# Reshaping an antibody Fv against a DUF4258 protein

The target was a DUF4258 domain-containing protein from Hyphomicrobiales, possibly a single domain of it.

Target sequence: MLKPVVYTDHANTVLLDRGLNPASVERVLREPQWIEPDRIDPAVVRYFGAVPERDGRYLRVAAVETPVNFRIASVFLDRRARPK

Starting Fv: VH: QVQLLQSGAELVRPGSSVKISCKASGYTSYVQFFHWVKQRPGQGLEWIGQIFLNSGKAHYNGNFRDKATLTADKSSSTAYMHLSSLTSEDSAVYFCARLEPPLGAFLYWGQGTLVTVSA VL: DIQMTQSPASLSVSVGETVTITCRASENIEDLLIWYQQKQGKSPQLLVYAASKLADGVPSRFSGSGSGTQYSLKINSLQSEDFGSYYCQHNHGGQHTFGAGTKLEIK

The two are predicted to dock like this:
Amino acid sequence: MLKPVVYTDHANTVLLDRGLNPASVERVLREPQWIEPDRIDPAVVRYFGAVPERDGRYLRVAAVETPVNFRIASVFLDRRARPK
Amino acid sequence: QVQLLQSGAELVRPGSSVKISCKASGYTSYVQFFHWVKQRPGQGLEWIGQIFLNSGKAHYNGNFRDKATLTADKSSSTAYMHLSSLTSEDSAVYFCARLEPPLGAFLYWGQGTLVTVSA
Amino acid sequence: DIQMTQSPASLSVSVGETVTITCRASENIEDLLIWYQQKQGKSPQLLVYAASKLADGVPSRFSGSGSGTQYSLKINSLQSEDFGSYYCQHNHGGQHTFGAGTKLEIK
Repeated sequence: MLKPVVYTDHANTVLLDRGLNPASVERVLREPQWIEPDRIDPAVVRYFGAVPERDGRYLRVAAVETPVNFRIASVFLDRRARPK
Repeated sequence: QVQLLQSGAELVRPGSSVKISCKASGYTSYVQFFHWVKQRPGQGLEWIGQIFLNSGKAHYNGNFRDKATLTADKSSSTAYMHLSSLTSEDSAVYFCARLEPPLGAFLYWGQGTLVTVSA
Repeated sequence: DIQMTQSPASLSVSVGETVTITCRASENIEDLLIWYQQKQGKSPQLLVYAASKLADGVPSRFSGSGSGTQYSLKINSLQSEDFGSYYCQHNHGGQHTFGAGTKLEIK
């Protein structure tokens, strides 16, 4: 049931720079641990999930859900995110 | 339009358990978090926990970790809450609510289920 | 965990008056502050999200403000249908803590 995921050039650059693959982004979108609205763009939602290969860190995926896809605006590894 | 319909009131004895349901209709988003909220008579709102419908993965307020168990049936868009080892402190109205991702808030609420624990 | 302190616990006011309810968080909650209204015997209803954004259909006499750790709900020119209970909530970091509530009663 996960819609196609579309990446911006910026999001792809961040994935490469951080050694992350799209599978991690898609897992967070498919099974988020929690979500928050974006403070700037009302269409953007921040999705959070653990990254097993990055020991104790959480991936924050900022994305817009459209009727046909998820468009990724940014990806960030966040040490400060707390699991519940 | 989105509606959340909860199961009916329960009258139960101390030490027993109860399972209440929350059925969603009018689904419009992939991401669905169902939340449960407790309200004792004359008291405020207390968050119990959340469940993600698609995966069945739940997270709890620590005060409820040994009291509540959340489950979901994706095919019927129904969330369940099981309350165990009931005491008089568990007598309350229990609401389900749906978090709306762009709002980050509970826009849609069920009508509430009254649970009364009586000797 | 982030604690929420809501005040006052109750208010007795007349139709046409203006009221302010406050909510303080023990940590910065990054504007992830929500206000609900609950009329007696009913489910809560969303008023404000993201500290200051009105939910659809909420009258403009309601407004939310604040940032960081301190937030307020203001109700201008109270109407008879505005009496009831009000709750703040934060949803920062996967927590969903409510304030203790404010009961707004007719004087």

The site centred on the target's strand from Gln33 to Pro37, with nearby strands, the end of a helix at Arg30, and loops carrying Arg39, Arg80 and Arg82. It offered a mix of nonpolar surface, backbone groups and charges.

Binder residues are marked HC for heavy chain or LC for light chain, and unmarked residues belong to the target. Numbering is sequential along each chain, rather than by an antibody scheme. All structures and binding changes here were computed, and none was measured. Each trial began from the baseline, the best design up to that point, and was compared with it.

## HC Val31→Leu and LC Glu30→Ile

The first trial, HC Val31→Leu with LC Glu30→Ile, was predicted to bind worse. The leucine kept valine's contact with Tyr47 and added Pro32, but its neighbour HC Tyr30 lost both its packing and its backbone hydrogen bond at Arg30. LC Glu30 had rested against Arg39, which the isoleucine only grazed. Removing an acid beside an arginine may have contributed, and neither substitution was kept.

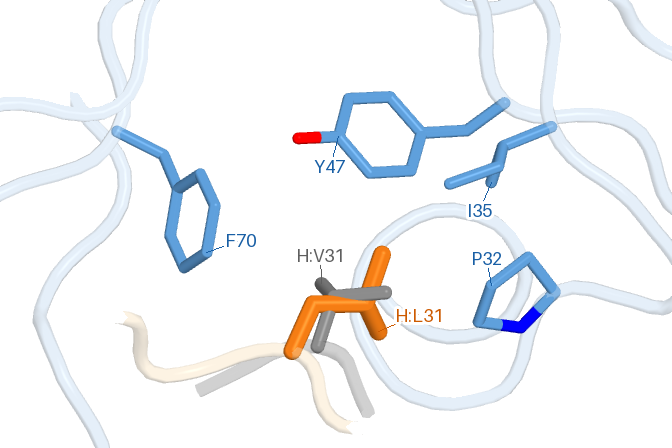
HC Val31→Leu near Pro32, Ile35 and Tyr47, with the old side chain gray, the new one orange and target residues blue. Here and below, any dashes link polar atoms that lie close in one sampled model; a bond that most other predictions lack is treated as absent in the text.

## HC Gln50→Leu and LC Leu32→Phe

With HC Gln50→Leu and LC Leu32→Phe, predicted binding was far worse. The glutamine had hydrogen-bonded to the backbone of Gln33, which a leucine side chain cannot do, while LC Leu32 had lain against Glu36 and Pro37. The variant could not be placed reliably, so its new contacts were unknown.

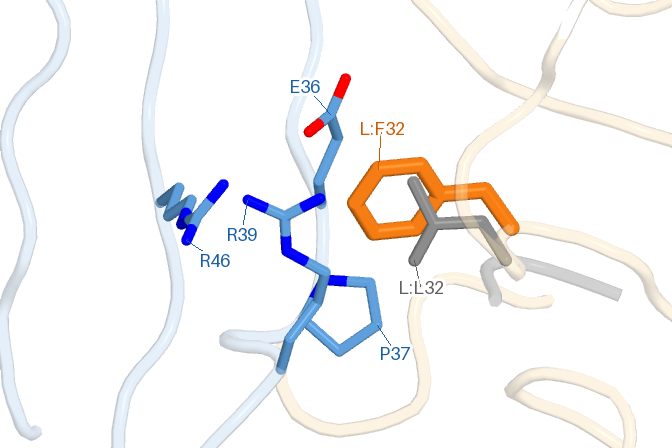
LC Leu32→Phe beside Glu36, Pro37 and Arg39.

## HC Leu103→Thr and LC Gly94→Asn

Pairing HC Leu103→Thr with LC Gly94→Asn gave a design expected to bind worse. The leucine had only brushed Pro37, and the glycine Trp34 and Glu36. Such faint contacts did not explain the loss, and the variant's position on the target was uncertain.

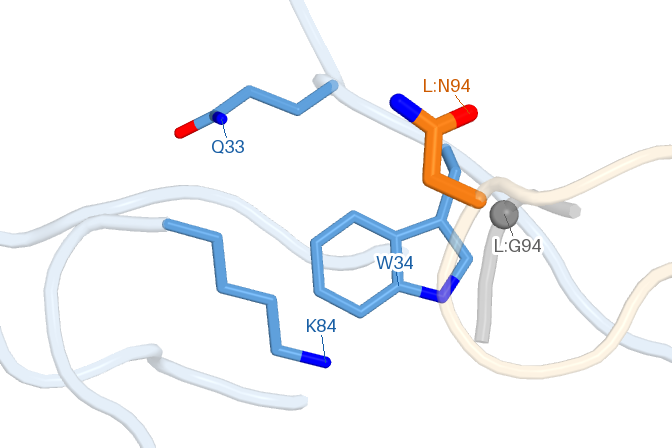
LC Gly94→Asn near Gln33, Trp34 and Lys84.

## HC Gly104→Tyr and LC Gly94→Asp

HC Gly104→Tyr plus LC Gly94→Asp was predicted to bind far worse, and no dependable binding arrangement emerged. Both glycines had sat at the margin of contact, HC Gly104 beside Pro37. Glycine fits tight spaces and permits unusual backbone angles, so either loop might have needed it for shape.

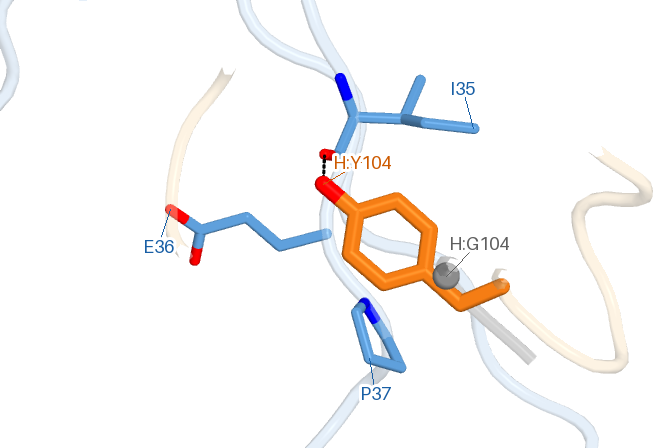
HC Gly104→Tyr beside Ile35, Glu36 and Pro37.

## HC Ser29→Asn and HC Gly104→Leu

The combination of HC Ser29→Asn and HC Gly104→Leu came out far worse in predicted binding. The serine had hydrogen-bonded to Glu65, but the model was too uncertain to show whether asparagine could. A second bulky replacement for HC Gly104 suggested limited room near Pro37. The starting design remained the baseline.

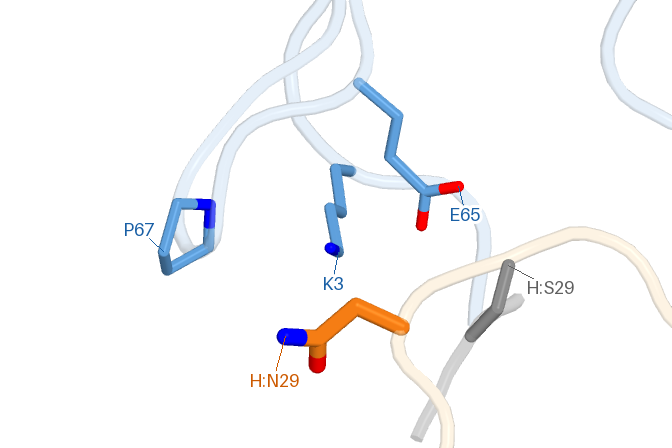
HC Ser29→Asn near Lys3, Glu65 and Pro67, overlaid on the earlier design's pose.

## HC Pro101→Ile and LC His92→Tyr

The design carrying HC Pro101→Ile and LC His92→Tyr was predicted to bind better. Proline had touched Ile35 and Val45, whereas isoleucine lay along Ile35, Glu36 and Pro37, a plausible fit for a branched nonpolar side chain. The longer tyrosine exchanged histidine's hydrogen bond to Glu36 for one to Arg80.

HC Phe33 also gained contact with Gln33 and Trp34, although HC Ser29 and HC Tyr30 lost hydrogen bonds to Glu65 and Arg30, respectively. The credit could not be divided, and both substitutions entered the baseline.

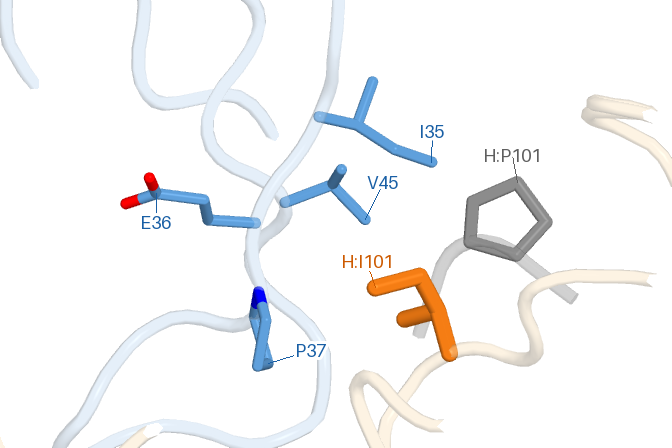
HC Pro101→Ile against Ile35, Glu36, Pro37 and Val45.

## HC Phe33→Gln, HC Leu103→Arg and LC Gly93→Val

Together, HC Phe33→Gln, HC Leu103→Arg and LC Gly93→Val were predicted to bind better. LC Gly93 had offered a backbone hydrogen bond to Glu36; valine instead nestled against Trp34, Arg80 and Ala81, presumably covering nonpolar surface. The phenylalanine's broad contact from Pro32 to Ile35 vanished with glutamine. The arginine skimmed Ile35 and Pro37, where leucine had made no lasting contact.

The Fv also shifted on the target, bringing HC Tyr30 against Leu2 and Arg30, so the gain may have reflected the overall fit. All three were carried forward.

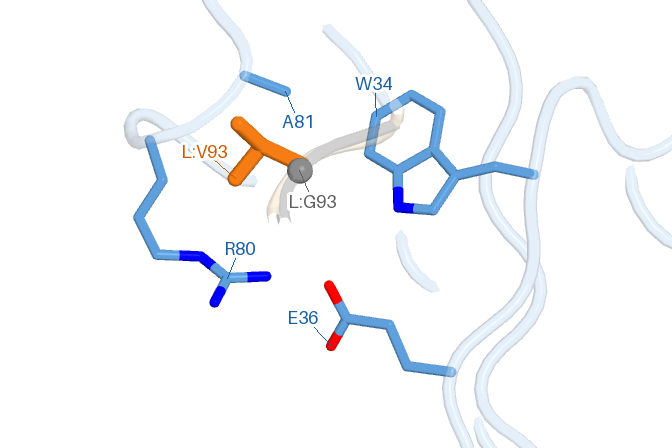
LC Gly93→Val among Trp34, Glu36, Arg80 and Ala81.

## HC Arg103→Tyr and LC Gly94→Ile

For HC Arg103→Tyr with LC Gly94→Ile, the prediction was far worse binding, without a trustworthy pose. The arginine had made only glancing contact with Ile35 and Pro37, as had the glycine with Trp34. A third replacement of LC Gly94 had now accompanied a loss, which pointed more to size or loop shape than to polarity.

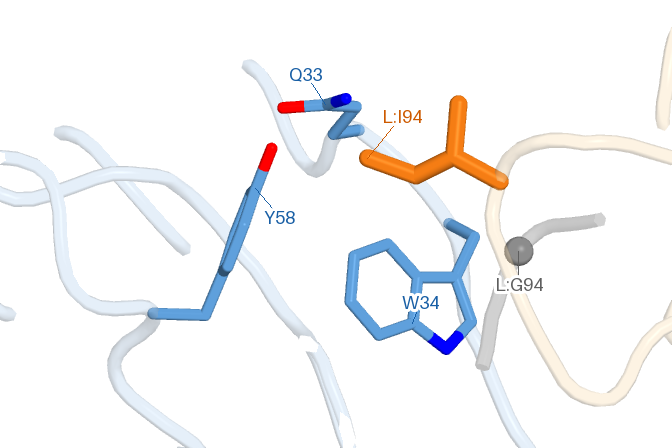
LC Gly94→Ile near Gln33, Trp34 and Tyr58, overlaid on the earlier design's pose.

## HC Gln50→His, HC Leu99→Phe and HC Gly104→Leu

HC Gln50→His, HC Leu99→Phe and HC Gly104→Leu made a variant expected to bind far worse. The glutamine had bonded to Gln33's backbone, and the other two had just reached Ile35. Enlarging both could have crowded the strand, though the model was too unsure to show it.

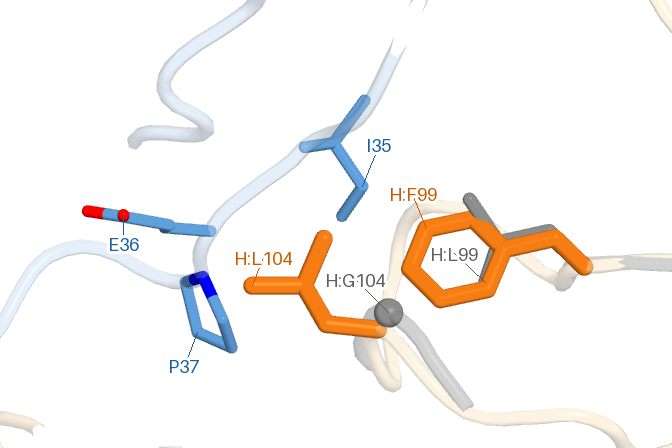
HC Gly104→Leu and HC Leu99→Phe near Ile35, Glu36 and Pro37, overlaid on the earlier design's pose.

## HC Ile101→Pro, LC Tyr92→His and LC Val93→Arg

Predicted binding was essentially unchanged by HC Ile101→Pro, LC Tyr92→His and LC Val93→Arg. Proline retained Ile35 but lost Tyr47, and histidine gave up tyrosine's contact with Arg80. The arginine traded valine's packing for a hydrogen bond to Arg80's backbone, placing two positive charges close together. New contacts elsewhere, including a bond from HC Gln33 to Pro32's backbone, may have compensated. The baseline stood.

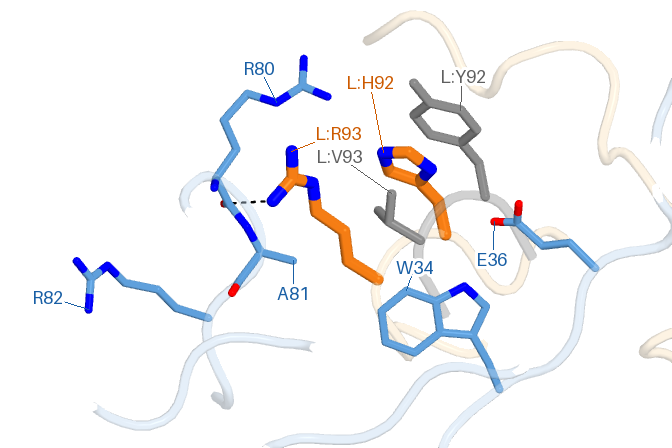
LC Val93→Arg and LC Tyr92→His near Trp34, Arg80 and Arg82.

## HC Phe52→Asn and LC Val93→Gly

After HC Phe52→Asn and LC Val93→Gly, the Fv was predicted to bind worse. Phenylalanine had covered Glu31 and Pro32, but asparagine reached only Glu31. Glycine surrendered valine's packing against Trp34, Arg80 and Ala81, and LC Tyr92 lost Arg80 too. Thinner nonpolar contact in both places was a likely cause.

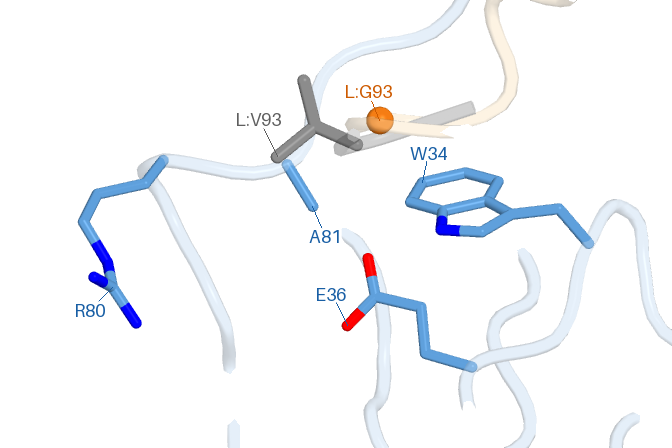
LC Val93→Gly beside Trp34, Arg80 and Ala81.

## HC Gln33→Ser and LC Leu32→Phe

HC Gln33→Ser with LC Leu32→Phe yielded better predicted binding. Neither glutamine nor serine held a steady target contact. Leucine had touched Glu36, while the broader phenylalanine ring spanned Glu36, Pro37 and Arg39, and LC Tyr92 gained a hydrogen bond to Arg80.

The ring was the more visible explanation, though it was never tested alone. Its earlier poor showing may have reflected its partner, HC Gln50→Leu, or the different baseline. Both substitutions were kept.

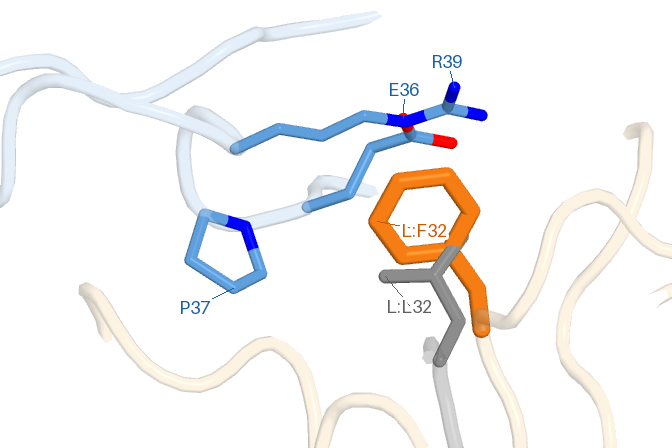
LC Leu32→Phe against Glu36, Pro37 and Arg39.

## HC Glu100→Asp and HC Pro102→Leu

The trial of HC Glu100→Asp and HC Pro102→Leu was predicted to bind far worse and left the pose unresolved. Both original residues had lightly touched Ile35, the proline also grazing Glu36, Pro37 and Val45. Shortening the acid or removing proline's rigidity might have reshaped the loop.

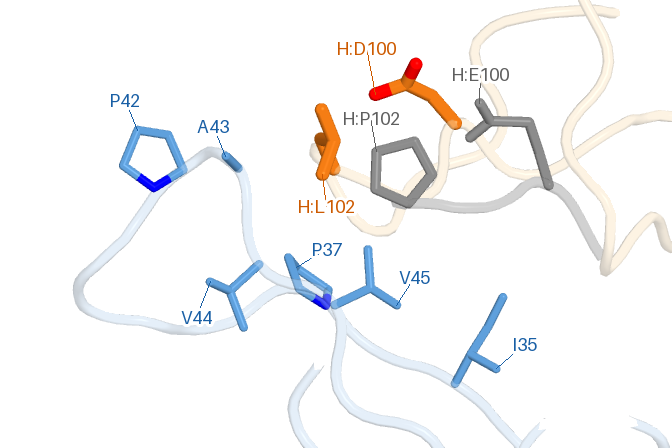
HC Pro102→Leu and HC Glu100→Asp near Ile35, Pro37 and Val45.

## HC Phe52→Asn, HC Ile101→Pro and HC Arg103→Leu

Combining HC Phe52→Asn, HC Ile101→Pro and HC Arg103→Leu made predicted binding far worse. Phenylalanine had packed against Glu31 and Pro32, isoleucine against Ile35 and Val45, and arginine had skirted Ile35 and Pro37. No reliable new contacts emerged. Proline had been tolerated in another combination, so it could not simply take the blame.

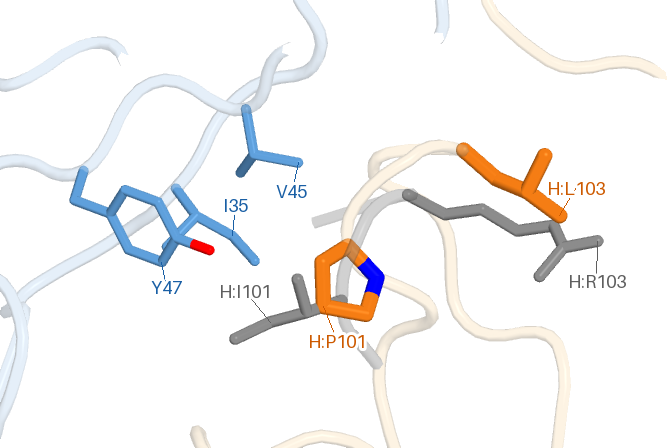
HC Ile101→Pro and HC Arg103→Leu near Ile35, Val45 and Tyr47.

## HC Tyr30→Gln and HC Ile101→Met

The variant with HC Tyr30→Gln and HC Ile101→Met was expected to bind far worse. Methionine preserved isoleucine's contacts with Ile35 and Val45. Glutamine kept Lys3 and Phe70 and added hydrogen bonds, but lost tyrosine's packing against Leu29 and Arg30. Polar bonds may have been a poor exchange for the ring, though the contacts hardly explained so large a drop.

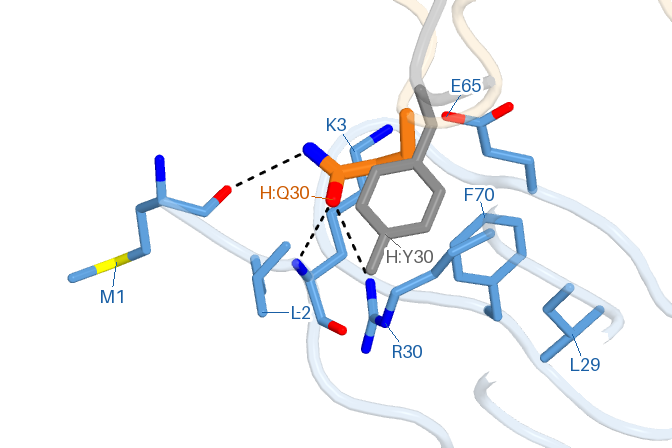
HC Tyr30→Gln among Lys3, Leu29, Arg30 and Phe70.

## HC Gln50→Ser and LC Val93→Leu

HC Gln50→Ser alongside LC Val93→Leu was predicted to bind worse. The short serine lost glutamine's contact with Gln33, and HC Ser55 lost its backbone hydrogen bond to Glu31. Leucine stayed on Trp34 but exchanged Ala81 for Tyr58, adding a backbone hydrogen bond there. That apparently did not offset the losses.

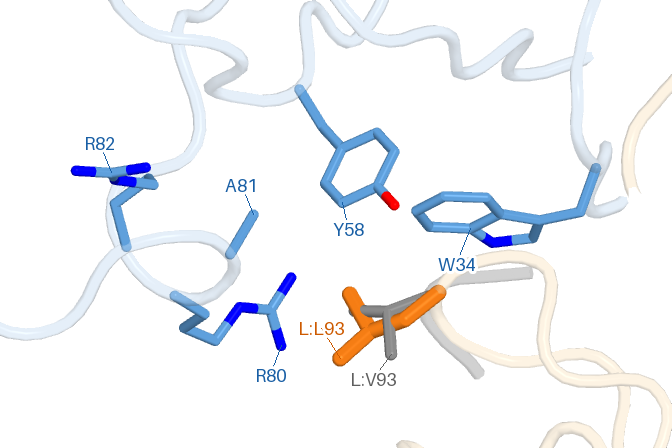
LC Val93→Leu near Trp34, Tyr58 and Ala81.

## HC Phe52→Asn and LC Glu30→Asp

With HC Phe52→Asn and LC Glu30→Asp, modelled binding was far worse, and the Fv could not be positioned with confidence. The ring over Glu31 and Pro32 was gone. LC Glu30 had formed salt bridges with Arg39 and Arg80, and aspartate, despite sharing its charge, may have been too short to span them.

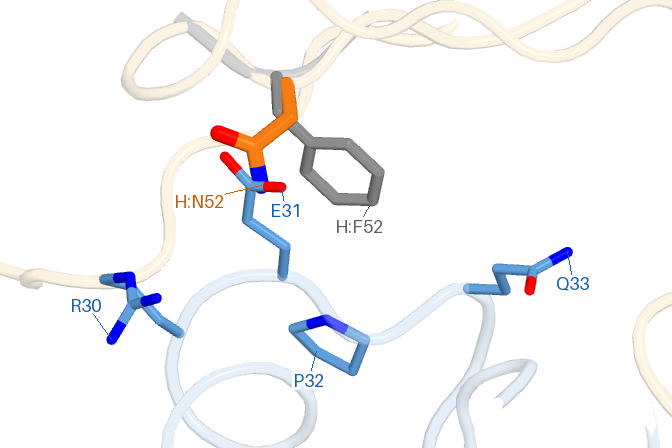
HC Phe52→Asn near Glu31, Pro32 and Gln33, overlaid on the earlier design's pose.

## What the predictions favored

The best design came from the trial of HC Gln33→Ser and LC Leu32→Phe. Relative to the start, it carried HC Phe33→Ser, HC Pro101→Ile, HC Leu103→Arg, LC Leu32→Phe, LC His92→Tyr and LC Gly93→Val. It was predicted to bind far better than the starting Fv, with moderate confidence in its interface.

Final Fv: VH: QVQLLQSGAELVRPGSSVKISCKASGYTSYVQSFHWVKQRPGQGLEWIGQIFLNSGKAHYNGNFRDKATLTADKSSSTAYMHLSSLTSEDSAVYFCARLEIPRGAFLYWGQGTLVTVSA VL: DIQMTQSPASLSVSVGETVTITCRASENIEDFLIWYQQKQGKSPQLLVYAASKLADGVPSRFSGSGSGTQYSLKINSLQSEDFGSYYCQHNYVGQHTFGAGTKLEIK

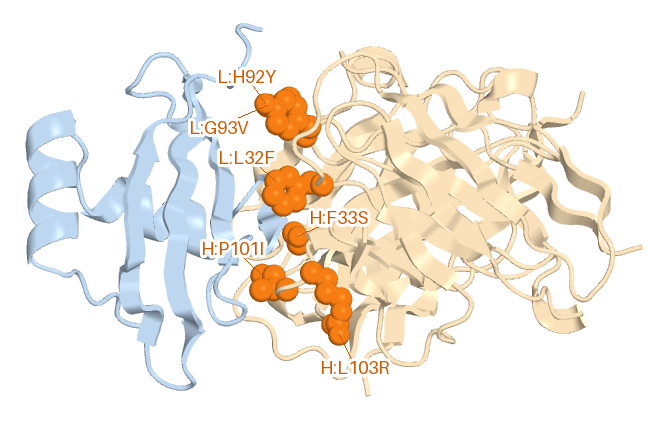
The final complex, with the target pale blue, the binder pale orange and changed side chains as orange spheres.

Because substitutions always came in groups, preferences at single positions remained inferences. The predictions favored aromatic rings at HC Tyr30 against Leu29, Arg30 and Phe70, at HC Phe52 over Pro32, and at LC Phe32 across Glu36, Pro37 and Arg39. Branched nonpolar side chains suited HC Ile101 on Ile35 and Val45, and LC Val93 on Trp34 and Ala81. Around these, LC Glu30 and LC Glu27 supplied long acids for the target's arginines, LC Tyr92 bonded to Arg80, and HC Gln50 met Gln33.

The predictions argued against enlarging HC Gly104 or LC Gly94, disturbing HC Glu100 and HC Pro102 together, replacing HC Gln50 or LC Glu30, and trading the rings at HC Tyr30 or HC Phe52 for smaller polar side chains.